# Nanobody design against UPF0250 protein MARPU_16705

Target, UPF0250 protein MARPU_16705 from Pseudomonadota: MSDSEETLLEFPCRFPIKAMGRASDDFQTLVVDIVERHAPGVEATAISTRPSNGGKWLAVTVTIEAHSKAQLDAIYAELTAHERVVWAL

Starting nanobody binder, numbered sequentially rather than by an antibody scheme: EVQLVESGGGLVQTGGSLRLSCTASGSTSNVKQIGWYRQVPGTQYELVAGISRSGITLYEDSVKGRFTISRDNAKNTLYLQMNSLKPEDTGMYYCAGFFKSYNAWSWGQGTQVTVSS

Structure prediction before any mutation:
């Protein structure tokens, strides 16, 4: 495939976006709000949150149907720019 | 642009070990978080292990205790030590991360891991 440098993902695809931050009552909402600005219509069943390292951190996963690399880039740019997001993968 | 090159995949028997390496080239001074993903044919992409700039790690539950992620920032190299491999670990393994200096997500071409019974 001559387009190998573009992406290994073929769009549309299901992509699980993960973000971690210090545990707080609103961290899930913060992450979902960022994701929804670029991928509207995130359903509750596409969101999971789990504590990490004894509850100090929360890891939020938001699974979206990603339509382009540009969409993913925009989401991750906003996530990684936010001071409360320690980790986004 | 960042170029990521994976290596270390191969064919191994159940119970065996492999060590994956991922070397980043280009301007990588702003690498924040990087991780290993895998795709089993016919399935969704999944994060296997990730590591933050400060060394905070996250592992998928199915690999916890068997895989170890590490990073050498001076060499711009990410490692995944995979022990006690199982047939369900078979898949294409990619390193990936968001590179702030390019404001873009980047991933490599992948390295195949095949675990036989």

All structures and binding effects here are computed, not observed.

## Trial 1: Ile51→Val and Tyr59→Phe

Problem: In the binder's CDR2, Ile51 grazes target Trp87 and Leu89, and Tyr59 makes a backbone hydrogen bond to target Arg50. What does trimming both do?

Solution: The modelled interaction holds steady, so the starting design remains the running best. Val51 grazes only Leu89 and Phe59 has no stable contact, suggesting that the lost contacts matter little.

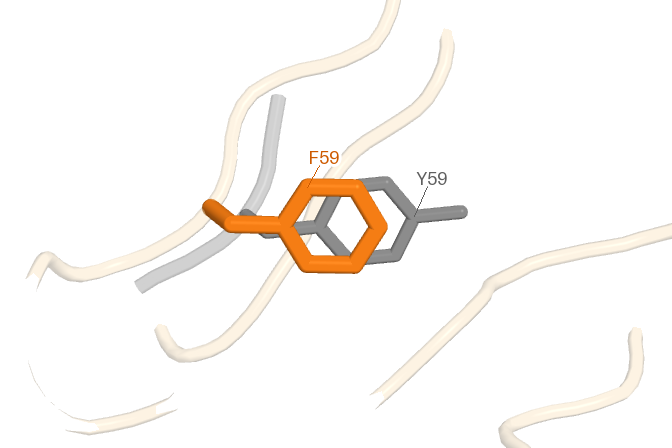
Tyr59→Phe, old side chain gray and new orange, with no target residue (blue in close-ups) near enough to draw. Dashes in these pictures mark polar contacts in a single prediction; a bond that most other predictions lack is treated as absent in the text.

## Trial 2: Ser54→Arg

Problem: Binder Ser54, in CDR2, has no stable target contact. What follows from adding a positive charge?

Solution: The modelled interaction is about the same. Arg54 lies near target Lys56, a like charge that offers no attraction.

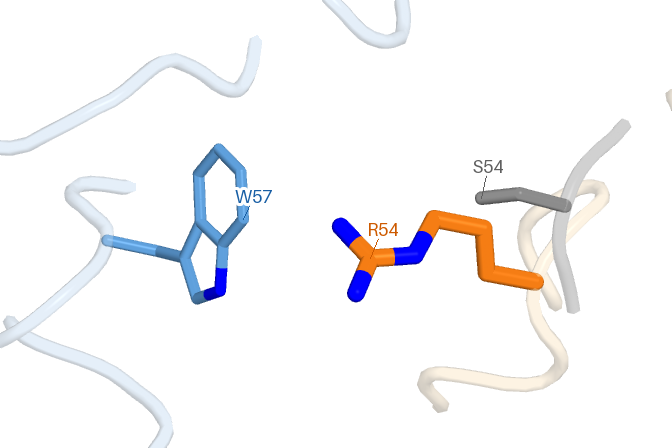
Ser54→Arg with target Trp57.

## Trial 3: Ser52→Arg and Asn103→His

Problem: Binder Ser52 (CDR2) rests against target Trp87, while Asn103 (CDR3) brushes target Asp73 and Ala77. How do larger side chains fare?

Solution: They leave the modelled interaction essentially unchanged. Arg52 keeps Trp87, and both touches target Val86 and hydrogen-bonds to its backbone. His103 has no lasting contact, and losses elsewhere may offset the gains.

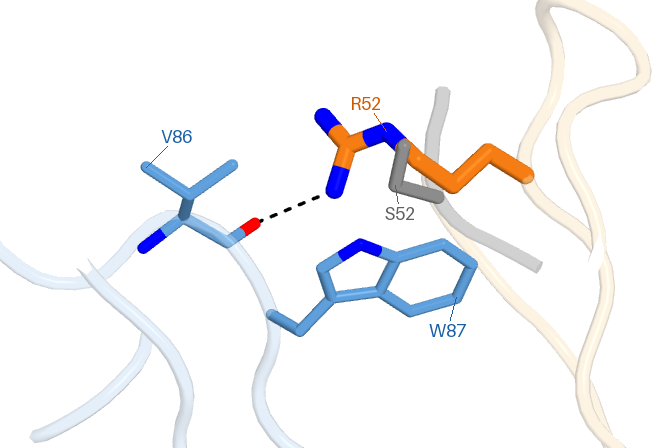
Ser52→Arg with target Val86 and Trp87.

## Trial 4: Phe98→Tyr

Problem: Binder Phe98, in CDR3, lies against the target helix at Asp73, Tyr76, Ala77 and Thr80. What does a hydroxyl change?

Solution: Little changes in the modelled interaction. Tyr98 meets the same residues, so the shared ring probably does the work.

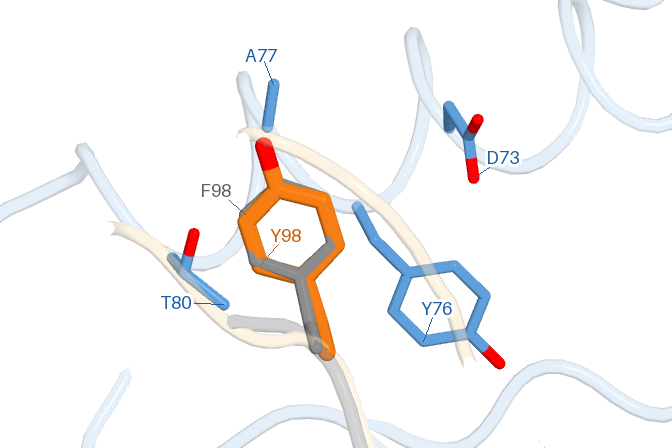
Phe98→Tyr with target Asp73, Tyr76, Ala77 and Thr80.

## Trial 5: Asn103→Gly

Problem: Binder Asn103 lightly touches target Asp73 and Ala77. What happens without its side chain?

Solution: The modelled interaction stays level. Gly103 still skims Asp73, and the amide appears dispensable.

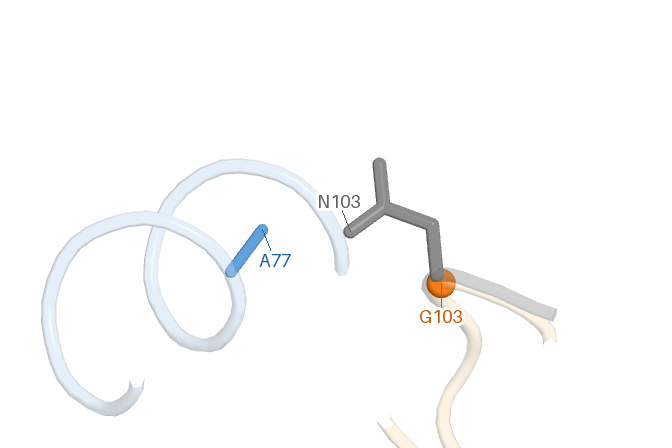
Asn103→Gly with target Ala77.

## Trial 6: Tyr59→Phe

Problem: Binder Tyr59 hydrogen-bonds to target Arg50 through its backbone. What does this mutation do alone?

Solution: It makes no real difference to the modelled interaction. Phe59 keeps the bond, which needs no side-chain hydroxyl.

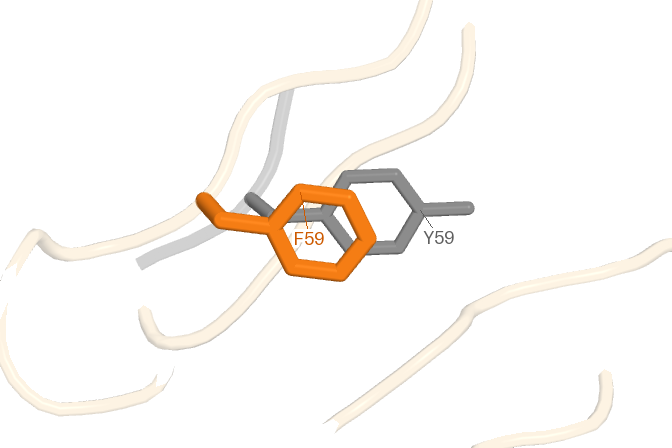
Tyr59→Phe, with no target residue near enough to draw.

## Trial 7: Ile51→Leu and Phe98→His

Problem: Binder Ile51 grazes target Trp87 and Leu89, and Phe98 covers the target helix. What comes of changing both?

Solution: The modelled interaction gets weaker, and no reliable pose emerges. Histidine's smaller, more polar ring may suit the helix poorly, but Leu51 could also be responsible.

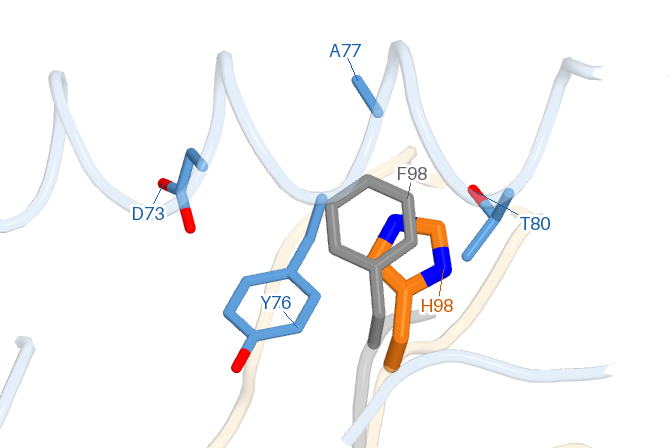
Phe98→His with target Asp73, Tyr76, Ala77 and Thr80.

## Trial 8: Asn103→Phe

Problem: Binder Asn103 only skims target Asp73 and Ala77. How does an aromatic ring compare?

Solution: The modelled interaction is much as before. Phe103 makes the same glancing contacts, so this position seems largely indifferent to size.

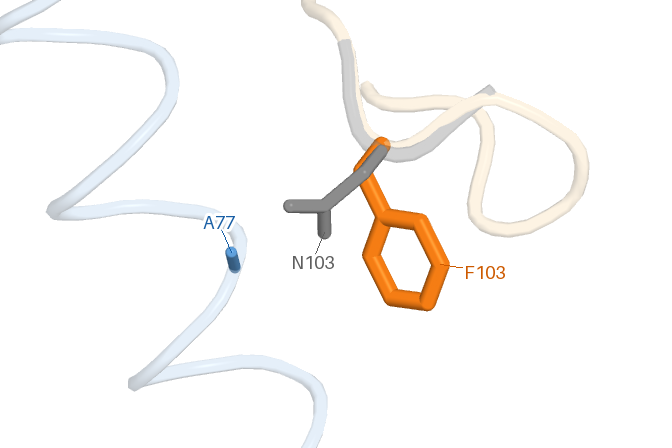
Asn103→Phe with target Ala77.

## Trial 9: Ile34→Asp and Gly97→Pro

Problem: Binder Ile34 (CDR1) and Gly97 (CDR3) both brush target Leu89. What do a charge and a rigid ring do here?

Solution: Together they weaken the modelled interaction and leave the pose uncertain. Aspartate may disrupt a hydrophobic environment, or proline may distort the backbone; the trial cannot separate these effects.

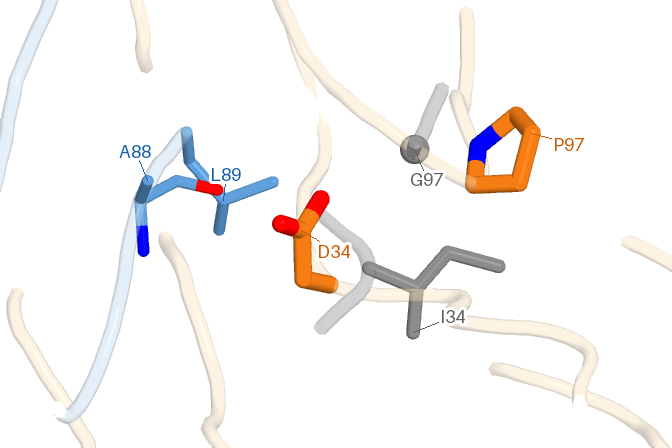
Ile34→Asp and Gly97→Pro laid onto the earlier pose, with target Ala88 and Leu89.

## Trial 10: Tyr59→His

Problem: Binder Tyr59 bonds to target Arg50 through its backbone. What does a smaller, polar ring do?

Solution: The modelled interaction hardly moves. His59 only grazes Arg50, while binder Glu60 gains a possibly compensating salt bridge with target Lys18.

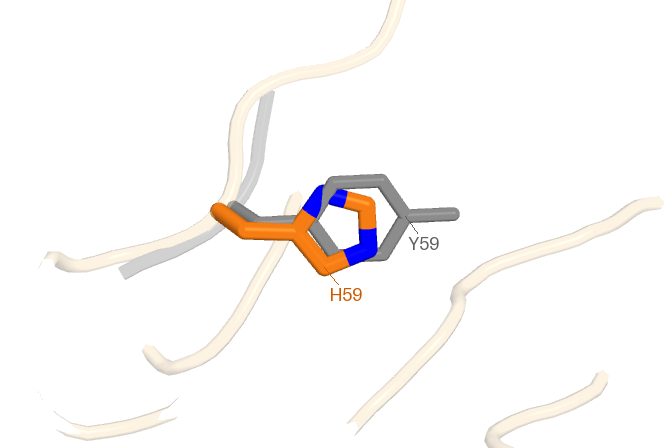
Tyr59→His, with no target residue near enough to draw.

## Trial 11: Asn103→Ala and Ala104→Ser

Problem: In CDR3, binder Asn103 brushes target Asp73 and Ala77, and Ala104 brushes target Lys69 and Asp73. What does shifting the polar group along do?

Solution: The modelled interaction is about unchanged. Ala103 skims Asp73, and Ser104 hydrogen-bonds to Lys69, perhaps merely replacing bonds to water.

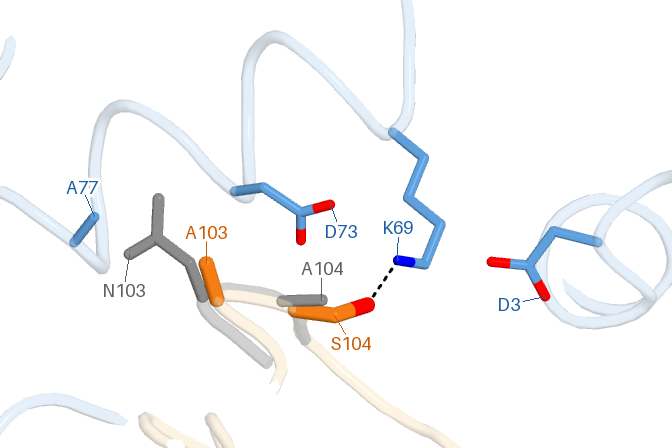
Asn103→Ala and Ala104→Ser with target Asp3, Lys69, Asp73 and Ala77.

## Trial 12: Gly50→Leu and Tyr59→Phe

Problem: Binder Gly50 (CDR2) lies just within reach of target Trp87 and Leu89, and Tyr59 bonds to target Arg50. How does this pair fare?

Solution: The modelled interaction weakens, with no dependable pose. Phe59 alone was neutral, which points to Leu50, probably too bulky for the space.

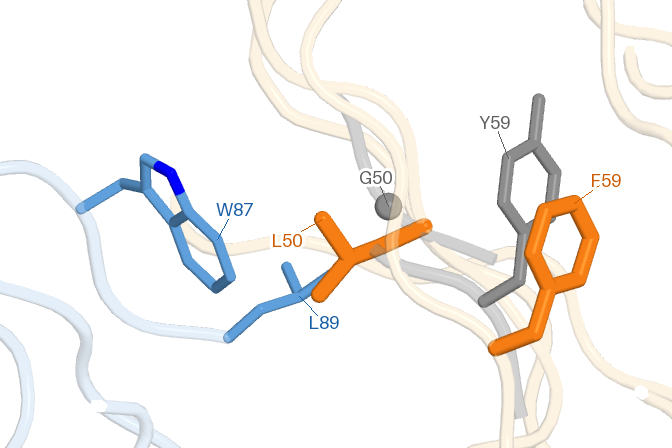
Gly50→Leu and Tyr59→Phe with target Trp87 and Leu89.

## Trial 13: Leu58→Val

Problem: Binder Leu58, in CDR2, sits against target Lys18, Met20 and Trp87. What does shortening it do?

Solution: The modelled interaction gets stronger, and this becomes the running best. Val58 keeps only Trp87, and binder Tyr59 loses its bond. However, binder framework residues Thr43 and Tyr45 gain backbone-to-backbone hydrogen bonds with target Arg14. The shorter side chain may let the framework settle against that strand.

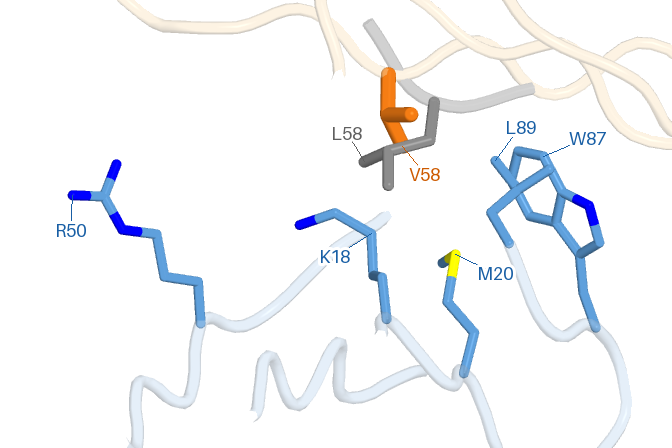
Leu58→Val with target Lys18, Met20, Arg50, Trp87 and Leu89.

## Trial 14: Lys32→Asn

Problem: Binder Lys32, in CDR1, has no lasting target contact. What does a shorter, neutral residue do?

Solution: It strengthens the modelled interaction and joins Val58 in the running best. Asn32 grazes target Trp87, while binder Trp107 trades target Lys69 and Leu72 for Phe15. These shifts do not clearly explain the gain.

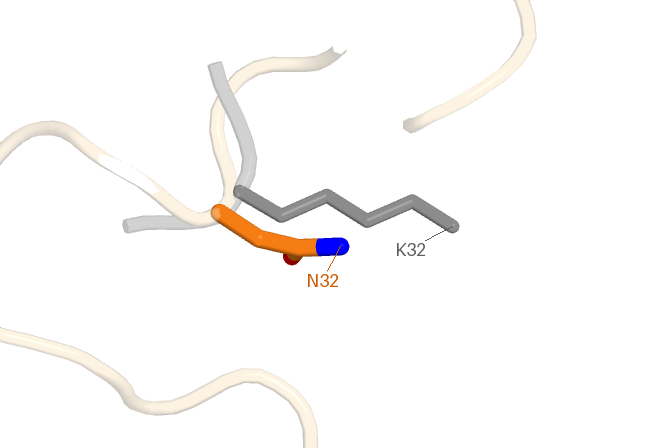
Lys32→Asn, with no target residue near enough to draw.

## Trial 15: Ala104→Ser

Problem: Binder Ala104 lightly touches target Lys69 and Asp73. What does serine do alone in the running best?

Solution: This time the modelled interaction gets weaker. Ser104 again hydrogen-bonds to Lys69, but binder Trp107 loses target Phe15. Given the neutral result in trial 11, serine's cost probably depends on the rest of the design.

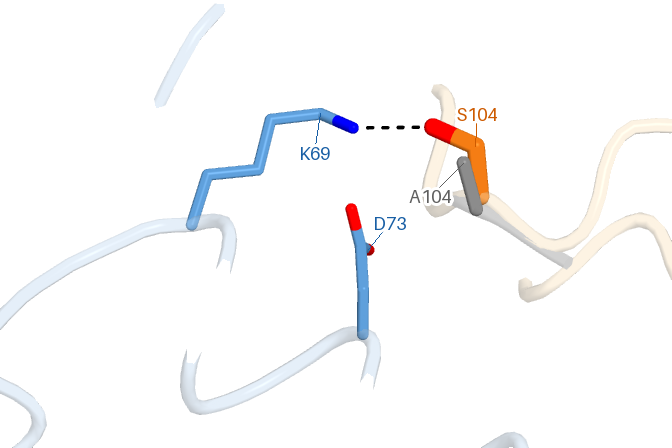
Ala104→Ser with target Lys69 and Asp73.

## Trial 16: Val58→Leu and Ala104→Gly

Problem: Binder Val58 rests on target Trp87, and Ala104 skims target Lys69 and Asp73. What if one grows and the other shrinks?

Solution: A weaker modelled interaction results. Leu58 adds target Met20 and Ala59, and Gly104 keeps alanine's light contacts, but binder Thr43 loses its bond to target Arg14. This fits a partial reversal of trial 13, though glycine may contribute.

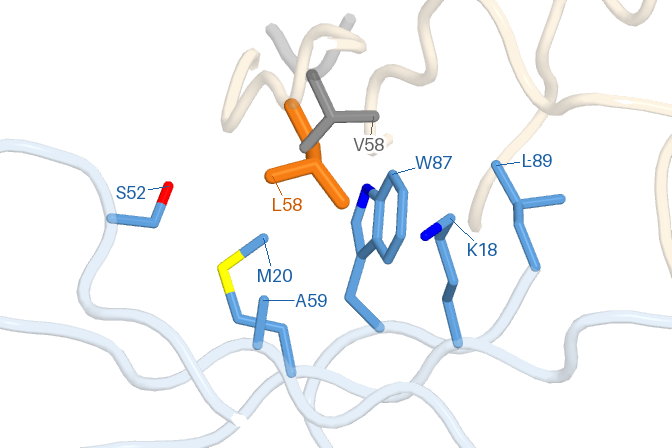
Val58→Leu with target Lys18, Met20, Ser52, Ala59, Trp87 and Leu89.

## Trial 17: Phe98→Leu

Problem: Binder Phe98 spans target Asp73, Tyr76, Ala77 and Thr80. How does a non-aromatic hydrophobic residue compare?

Solution: The modelled interaction becomes far weaker. Leu98 only grazes target Thr80 and Ala88, and binder Lys100 and Trp105 also lose contacts with the helix. Since tyrosine was tolerated, this surface likely needs a broad, flat ring.

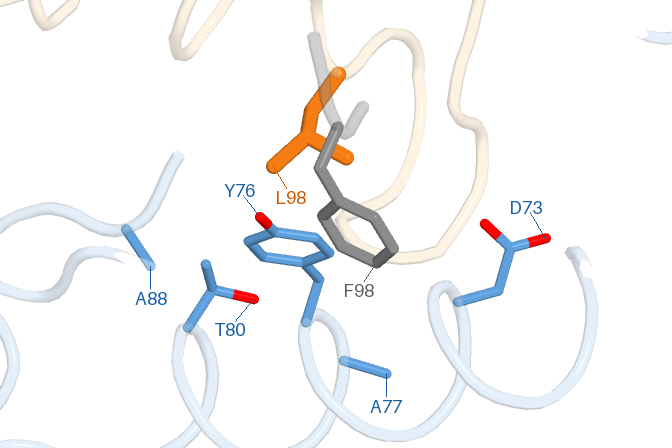
Phe98→Leu with target Asp73, Tyr76, Ala77, Thr80 and Ala88.

## Trial 18: Thr28→Ile and Tyr59→Phe

Problem: Neither binder Thr28 (CDR1) nor Tyr59 now has a stable target contact. What does making both more hydrophobic do?

Solution: The modelled interaction grows stronger, and both mutations enter the running best. Neither makes a steady contact, but binder Gln33, Tyr45 and Ala104 newly meet target Thr80, Phe15 and Asp73, respectively, while Phe98 loses Thr80 and Trp105 loses Leu89. The effect seems indirect. Phe59 was neutral in the starting design, but neither mutation is tested alone in this one.

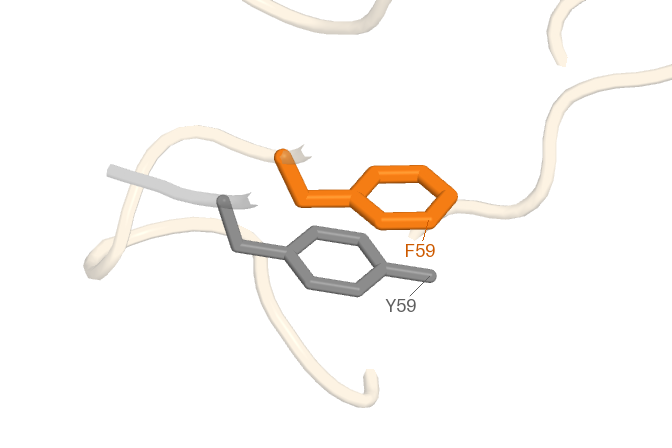
Tyr59→Phe, with no target residue near enough to draw.

## The overall best design

Carrying Thr28→Ile, Lys32→Asn, Leu58→Val and Tyr59→Phe, the best design has a confidently predicted interface and a far stronger modelled interaction than the start.

Final sequence: EVQLVESGGGLVQTGGSLRLSCTASGSISNVNQIGWYRQVPGTQYELVAGISRSGITVFEDSVKGRFTISRDNAKNTLYLQMNSLKPEDTGMYYCAGFFKSYNAWSWGQGTQVTVSS

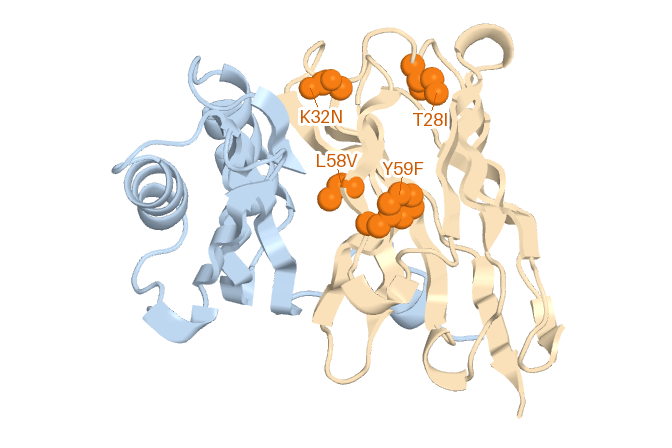
The whole final complex, target pale blue and binder pale orange, with side chains that differ from the start as orange spheres.

## What this target wants from a binder

On the target helix around Asp73, Tyr76 and Ala77, the predictions favor large aromatic side chains: phenylalanine or tyrosine at binder position 98, alongside Trp105, which is never varied. Binder position 103 tolerates many sizes.

Around target Trp87, they favor compact residues: glycine at binder position 50, valine at 58 and asparagine at 32, whose backbone hydrogen-bonds to Trp87 in the final model.

The binder's framework carries much of the remainder, though it is not mutated. Thr43 and Tyr45 pair their backbones with target Arg14, aromatic Tyr37, Tyr45 and Trp107 meet target Phe15, and Asp61 forms a salt bridge with target Arg50.

The predictions argue against leucine at binder positions 50, 58 and especially 98, serine at 104 in the improved design, and the pairs Leu51 with His98 and Asp34 with Pro97. They favor preserving the helix packing and backbone pairing over simply adding hydrogen bonds.